Student: The target is a YCII-related domain-containing protein from Pseudomonadota. What is its binding site like?

Target sequence: MFNVYLTFAENKALAAEFMQGHKDWIKQGVEEGVFLMVGSIKPSDDNPKAGGFIMAFNLSYDALVEKVNQDPFVIHKVVQAEIYEVTPNQLDDRLAFLMPAQN

Starting binder, an 88-residue minibinder: SLSRRLKAVGERQVERVERRLAEVRARYARSGSAADKAEIEGLIGLLIFAQFLWGLVWGAGDNEKELRDIEKLLDKLRAKIEEFIRNN

Predicted complex (target, then binder):
């Protein structure tokens, strides 16, 4: 599985122009079953980070990079993506399906 | 400050959409109706935009020009949220 962080990039001011395309891209990933959770980093005075977060699974790293590069926000440098491959080692029973080559 | 005020504005807009989304999701769980599903999809779209604009306020720091540009977008978004909720 993968954690994807979408953080502001040089053309963040163009967000309104590409927002609909970004929303459509999110919906497609959810419908294809490869985006498990899509959300927003909540900023605060203690942690002023903002941005998007995607938990992705059921695809290869190369397929995920290709998919992320199709996001209009990434194409137009509204955001940049950081992708971290995560191998679960301990999970709540409700999430057992995330274990690679599982028990 | 303008930064502090717009952070509060953005937060309130996110919270308004979140509250309505929670209400409609609860209704959809009972109804299963296509209308409730369509309203959920529209609210998710508004939430994405609200969360992004709120993040932009935090990213602008004390840059007054960026903050004024974001303020205009927040005003338009507020009107869209009000219209959407009124019409559904």

Tutor: The site has a hydrophobic patch around F8, M19 and F73, lysines including K12, K23 and K42, and a loop carrying P43 and P48. The binder meets it with its second helix. Every structure and outcome here is computed, and none comes from a binding measurement.

Student: Each design is made from the running best and compared with it. What does F to S at position 52 do?

Tutor: Predicted affinity is far lower. Binder F52 lies against target F8, A15, M19, F73 and V78, whereas serine yields no reliable binding pose. A small polar side chain probably leaves that hydrophobic patch poorly covered.

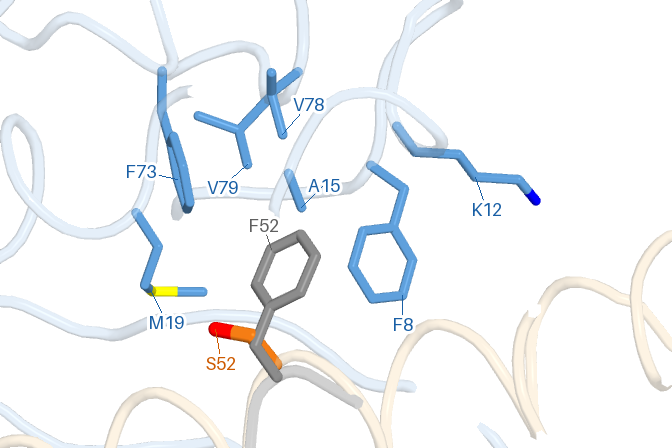
F to S at position 52, overlaid on the earlier pose, with the old side chain gray, the new one orange, and target residues including F8, M19 and F73 blue. Dashes in these pictures mark polar contacts in a single prediction; a bond that most other predictions lack is treated as absent in the text.

Student: What about W to D at position 54, W to Y at position 58 and G to Q at position 59 together?

Tutor: Predicted affinity is about the same, so the start remains the running best. Position 54 loses target K42 and only grazes P43, and position 58 loses target D45. Meanwhile, binder Q59 rests against target F8 and K12, and binder K7 pairs with D45. Gains may offset losses.

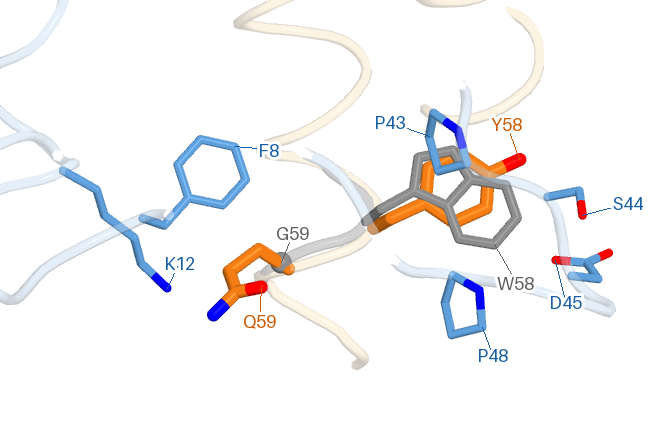
W to Y at position 58 and G to Q at position 59, with target F8, K12, P43 and P48.

Student: And F to E at position 49?

Tutor: This gives far higher predicted affinity and becomes the running best. The phenylalanine touches target A16 and M19. Glutamate keeps M19 and lies along target K23, forming a salt bridge. That pairing probably drives the gain, although binder K80 also comes near the like-charged K23.

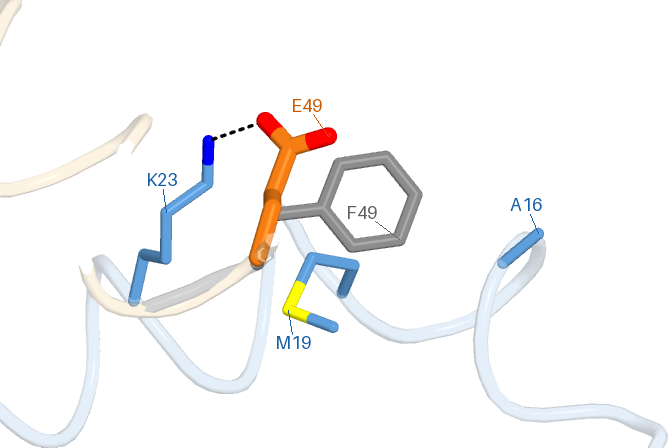
F to E at position 49, with target A16, M19 and K23.

Student: How do E to D at position 49, G to E at position 55 and L to P at position 56 fare?

Tutor: Together they leave predicted affinity far lower. Binder D49 still pairs with target K23, E55 meets target P43, and P56 keeps target F8 but loses K12. Proline may distort the helix and glutamate may crowd the interface, but this design cannot separate the causes.

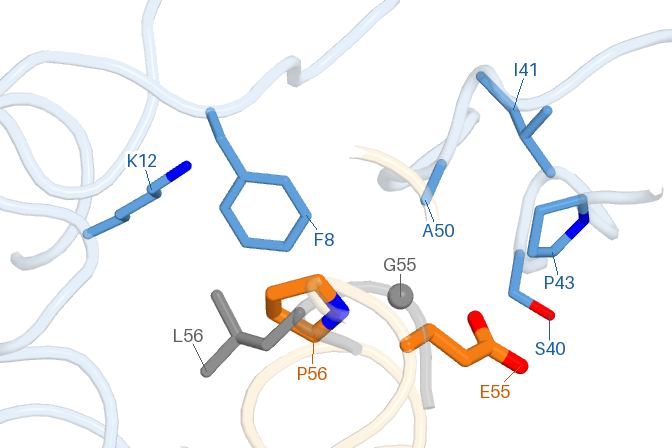
G to E at position 55 and L to P at position 56, with target F8, K12 and P43.

Student: What happens with I to E at position 48?

Tutor: Predicted affinity is much lower. Isoleucine leans on target K23, while glutamate gives no dependable pose. A nearby lysine does not guarantee that an acid fits: its stem is hydrocarbon, which may be what this position needs to cover.

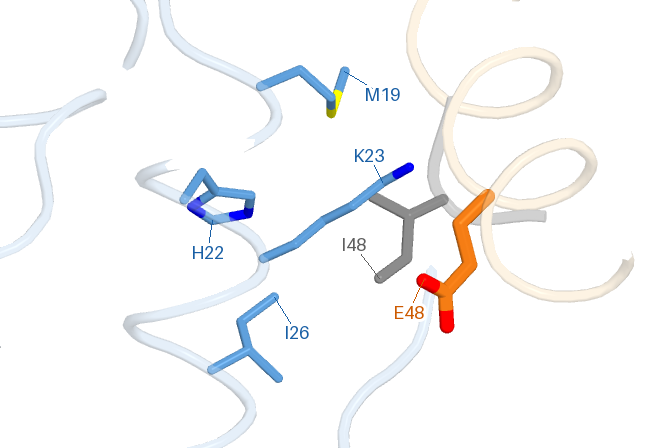
I to E at position 48, with target M19, H22, K23 and I26.

Student: And W to F at position 54?

Tutor: The design has far lower predicted affinity. Tryptophan rests on target K42 and P43, and with phenylalanine the binder cannot be placed with confidence. No new contacts are available to explain why.

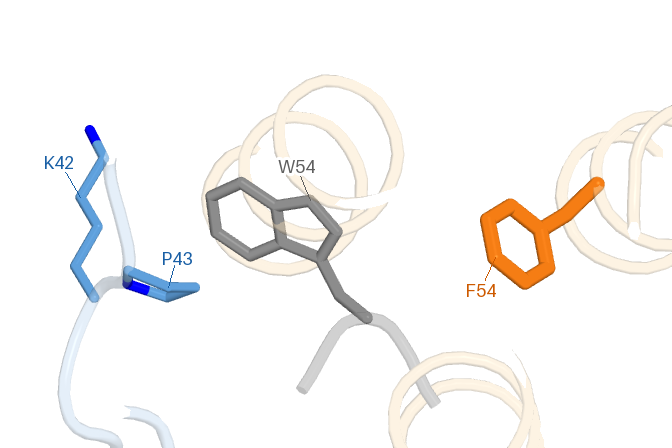
W to F at position 54, overlaid on the earlier pose, with target K42 and P43.

Student: What does W to L at position 58 do?

Tutor: It lowers predicted affinity sharply. Tryptophan spans target P43, S44, D45 and P48, while leucine reaches only the first two. A broad ring probably suits this proline-bearing loop better, and a new contact between binder L73 and target A16 does not compensate.

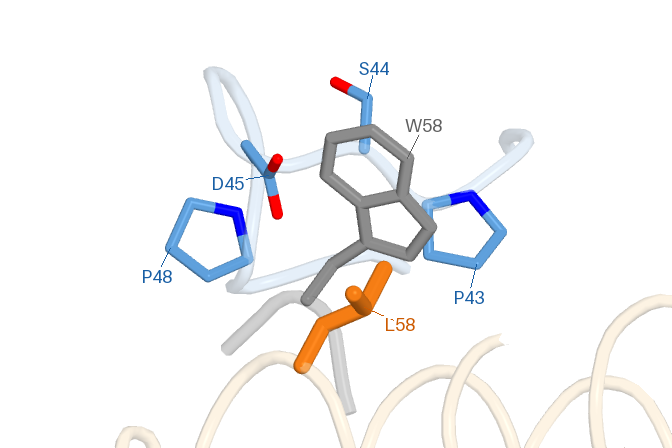
W to L at position 58, with target P43, S44, D45 and P48.

Student: How about Q to S at position 51?

Tutor: Predicted affinity is far lower. Glutamine sits against target S40, on a strand, and the serine design has no convincing pose. Serine may be too short to reach across.

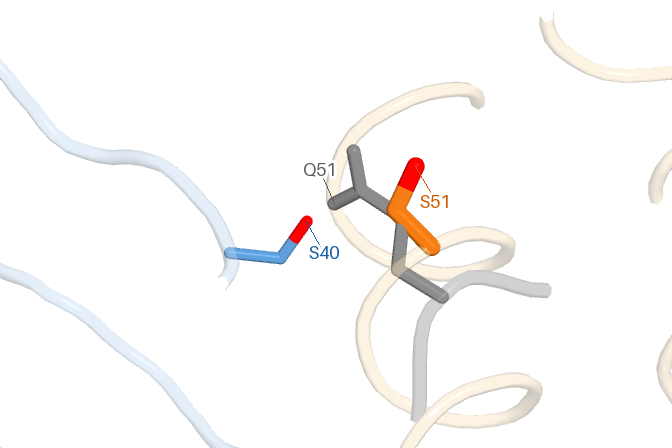
Q to S at position 51, with target S40.

Student: And W to M at position 54?

Tutor: Much lower predicted affinity results. Tryptophan's contacts with target K42 and P43 give way to an uncertain pose. Being hydrophobic is apparently not enough at this position.

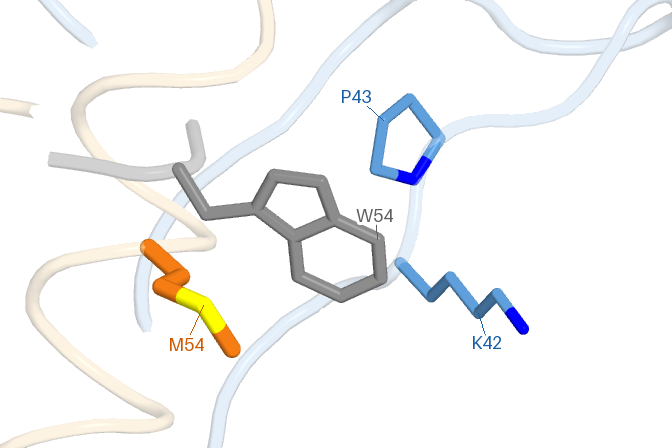
W to M at position 54, with target K42 and P43.

Student: What comes of E to W at position 49?

Tutor: Predicted affinity is far lower. Tryptophan touches target A16 and M19, as the original phenylalanine does, and gives up the salt bridge to K23. Binder K80 is no longer near that lysine, but the lost charge pair seems to matter more.

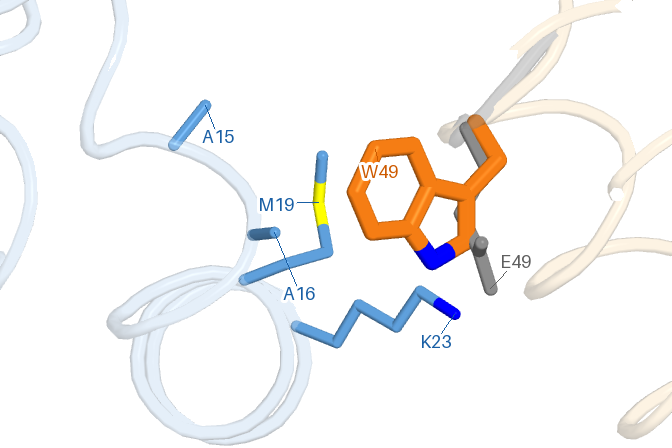
E to W at position 49, with target A16, M19 and K23.

Student: And G to Y at position 55?

Tutor: It makes predicted affinity much lower. Glycine only brushes target F8 and A50. Tyrosine contacts target F8, S40, P43 and G51, with hydrogen bonds to S40 and the backbone of I41 and G51. These added contacts do not explain the loss, though the bulk may keep the helix from seating closely.

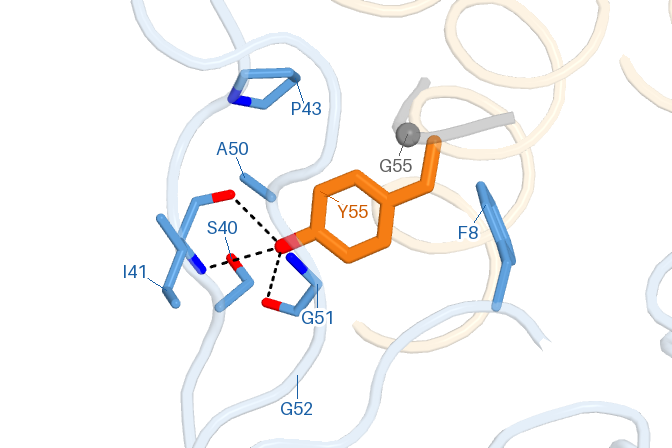
G to Y at position 55, with target F8, S40, I41, P43 and G51.

Student: What about G to D at position 59?

Tutor: Predicted affinity is higher, and D59 joins E49 in the running best. Glycine hardly reaches target K12, whereas aspartate forms a salt bridge with it and touches target F8. Binder E66, on the third helix, also pairs with K12, so matching this lysine's charge is the likely benefit.

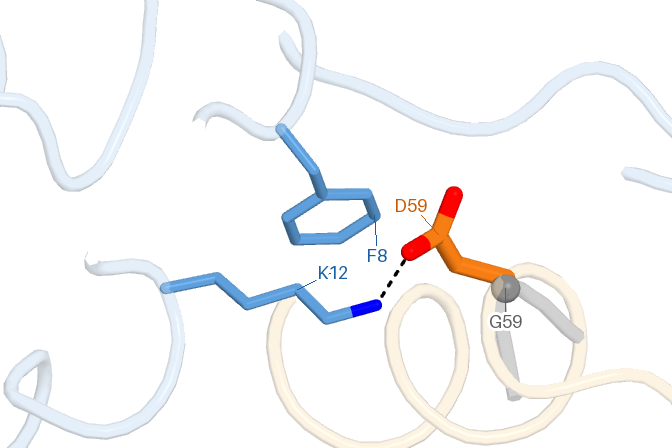
G to D at position 59, with target F8 and K12.

Student: How do E to Y at position 49, W to Y at position 58 and E to D at position 82 fare?

Tutor: The combination has far lower predicted affinity. Binder Y49 loses the bridge to target K23, Y58 loses target D45, and position 82 makes no lasting contact either way. Binder K7 gains a bridge to D45, while E66 loses its bridge to target K12. The missing acid at 49 is a plausible cause, though not isolated here.

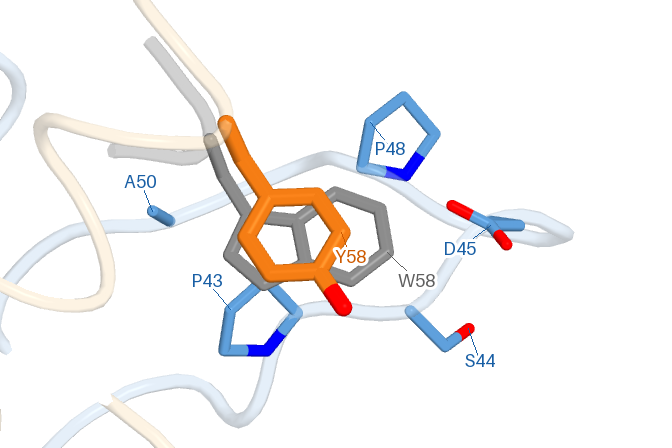
W to Y at position 58, with target P43, S44, D45 and P48.

Student: And F to V at position 52, W to R at position 54 and E to D at position 83?

Tutor: Predicted affinity is higher, and all three are carried forward. Binder V52 keeps target F8, M19 and F73 but loses A15 and V78. Binder R54 keeps target K42 but loses P43, and position 83 has no stable contact before or after. Elsewhere, binder E11 pairs with target K42, I48 reaches target I26, and D59 settles against target K12. The helix may sit better, but no single change can take the credit.

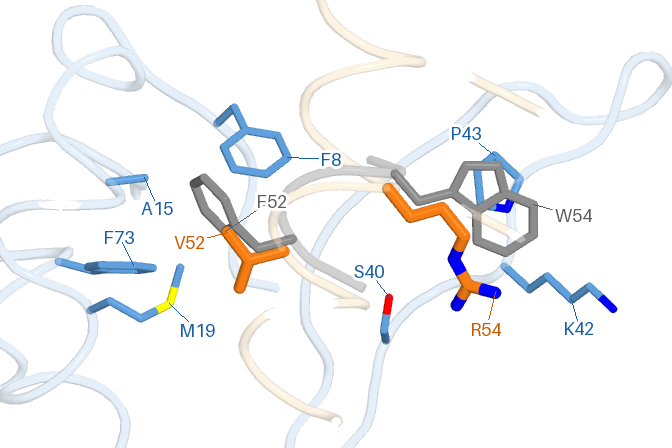
F to V at position 52 and W to R at position 54, with target F8, M19, K42 and F73.

Student: What does L to F at position 56 do?

Tutor: Predicted affinity ends up far lower. Phenylalanine keeps leucine's contacts with target F8 and K12 and adds A15. However, binder V52 loses target F73 and binder L73 loses target A16, suggesting that the ring pushes its neighbours away.

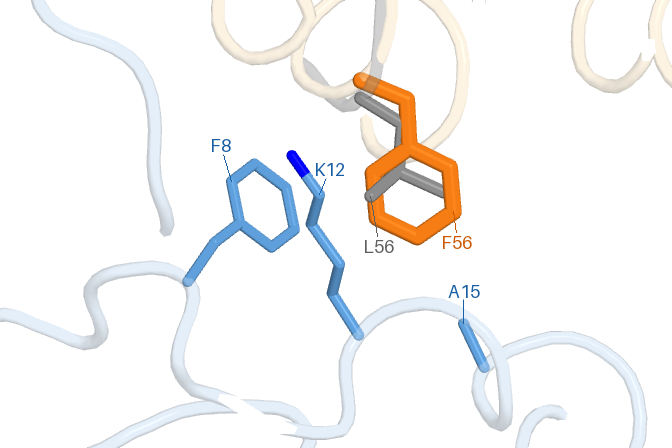
L to F at position 56, with target F8, K12 and A15.

Student: How about E to R at position 11?

Tutor: Predicted affinity is essentially unchanged, so the running best keeps E11. Arginine loses the salt bridge from the first helix to target K42 and finds no steady partner. That bridge appears to contribute little.

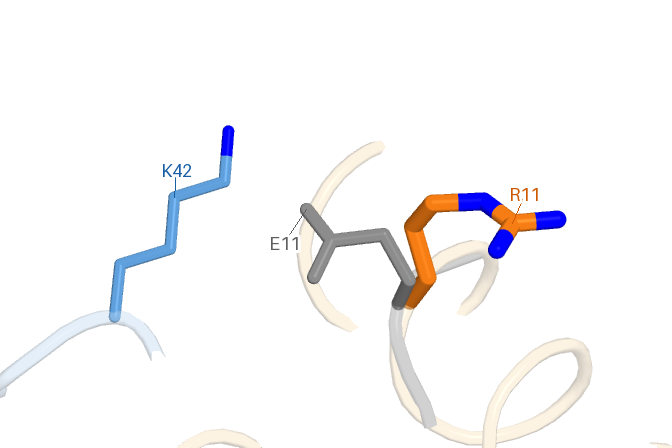
E to R at position 11, with target K42.

Student: And E to K at position 49?

Tutor: This reversal gives far lower predicted affinity. Lysine still touches target M19, but puts a positive charge beside target K23, probably turning attraction into repulsion.

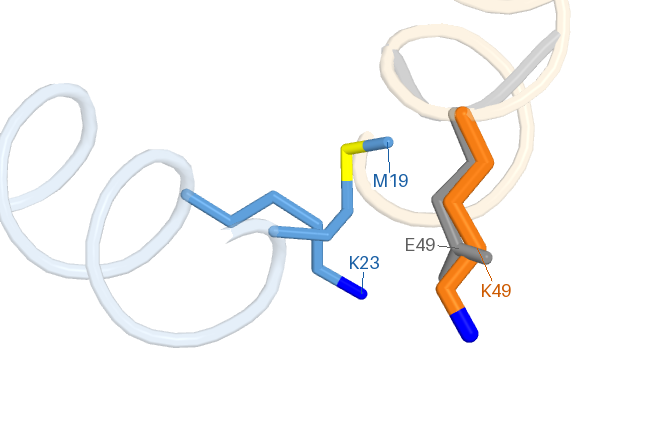
E to K at position 49, with target M19 and K23.

Student: What about E to D at position 49 alone?

Tutor: Predicted affinity holds about level, and E49 stays. Aspartate loses the packing against target M19 and K23 but keeps the salt bridge, suggesting that charge matters more than length. It also points to the changes at 55 and 56 as the likelier problem in the earlier design containing D49.

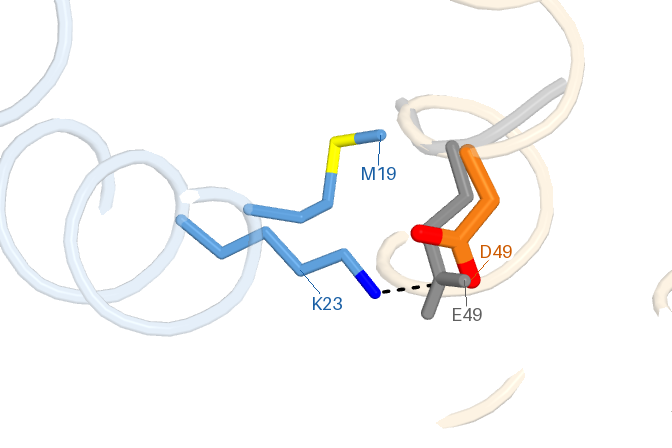
E to D at position 49, with target M19 and K23.

Student: And L to E at position 73?

Tutor: There is little difference in predicted affinity, and L73 stays. Both side chains touch target A16, so this third-helix position seems tolerant of charge.

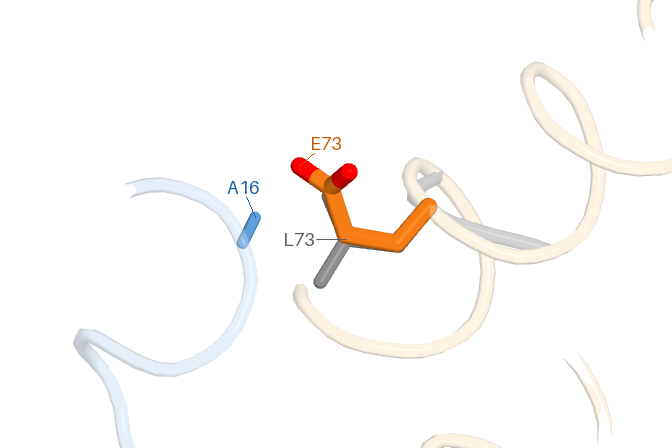
L to E at position 73, with target A16.

Student: Which design is best overall?

Tutor: The one carrying E49, V52, R54, D59 and D83. Its predicted affinity is far higher than the start's, and its interface is confidently modelled.

Final sequence: SLSRRLKAVGERQVERVERRLAEVRARYARSGSAADKAEIEGLIGLLIEAQVLRGLVWDAGDNEKELRDIEKLLDKLRAKIEDFIRNN

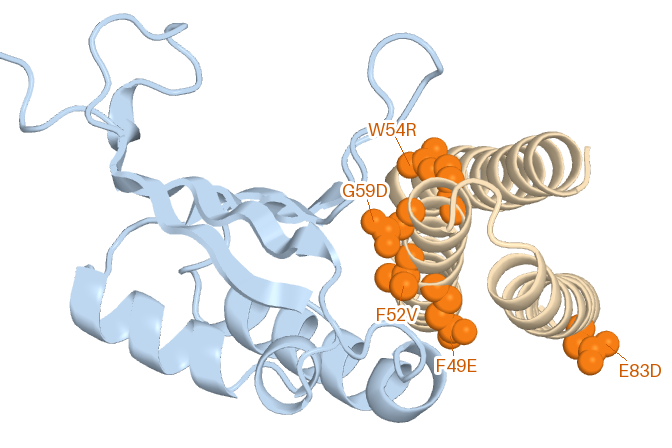
The final complex, with the target pale blue, the binder pale orange, and side chains that differ from the start as orange spheres.

Student: So what does this target want from a binder?

Tutor: The predictions favor a helix with hydrophobic contacts flanked by well-placed acids: glutamate or aspartate at 49 for target K23, and aspartate at 59 for target K12. Binder I48 covers target K23 and I26, valine or phenylalanine at 52 covers the hydrophobic patch, and L56 fits against target F8 and K12. They also favor Q51 beside target S40 and a broad ring at 58 on the loop.

Position 54 follows no simple rule: tryptophan serves, and arginine and aspartate are tolerated alongside other changes, yet phenylalanine and methionine are strongly disfavored. The predictions also argue against aromatic or positive residues at 49, glutamate at 48, serine at 51 or 52, bulk at 55, phenylalanine and probably proline at 56, and leucine at 58.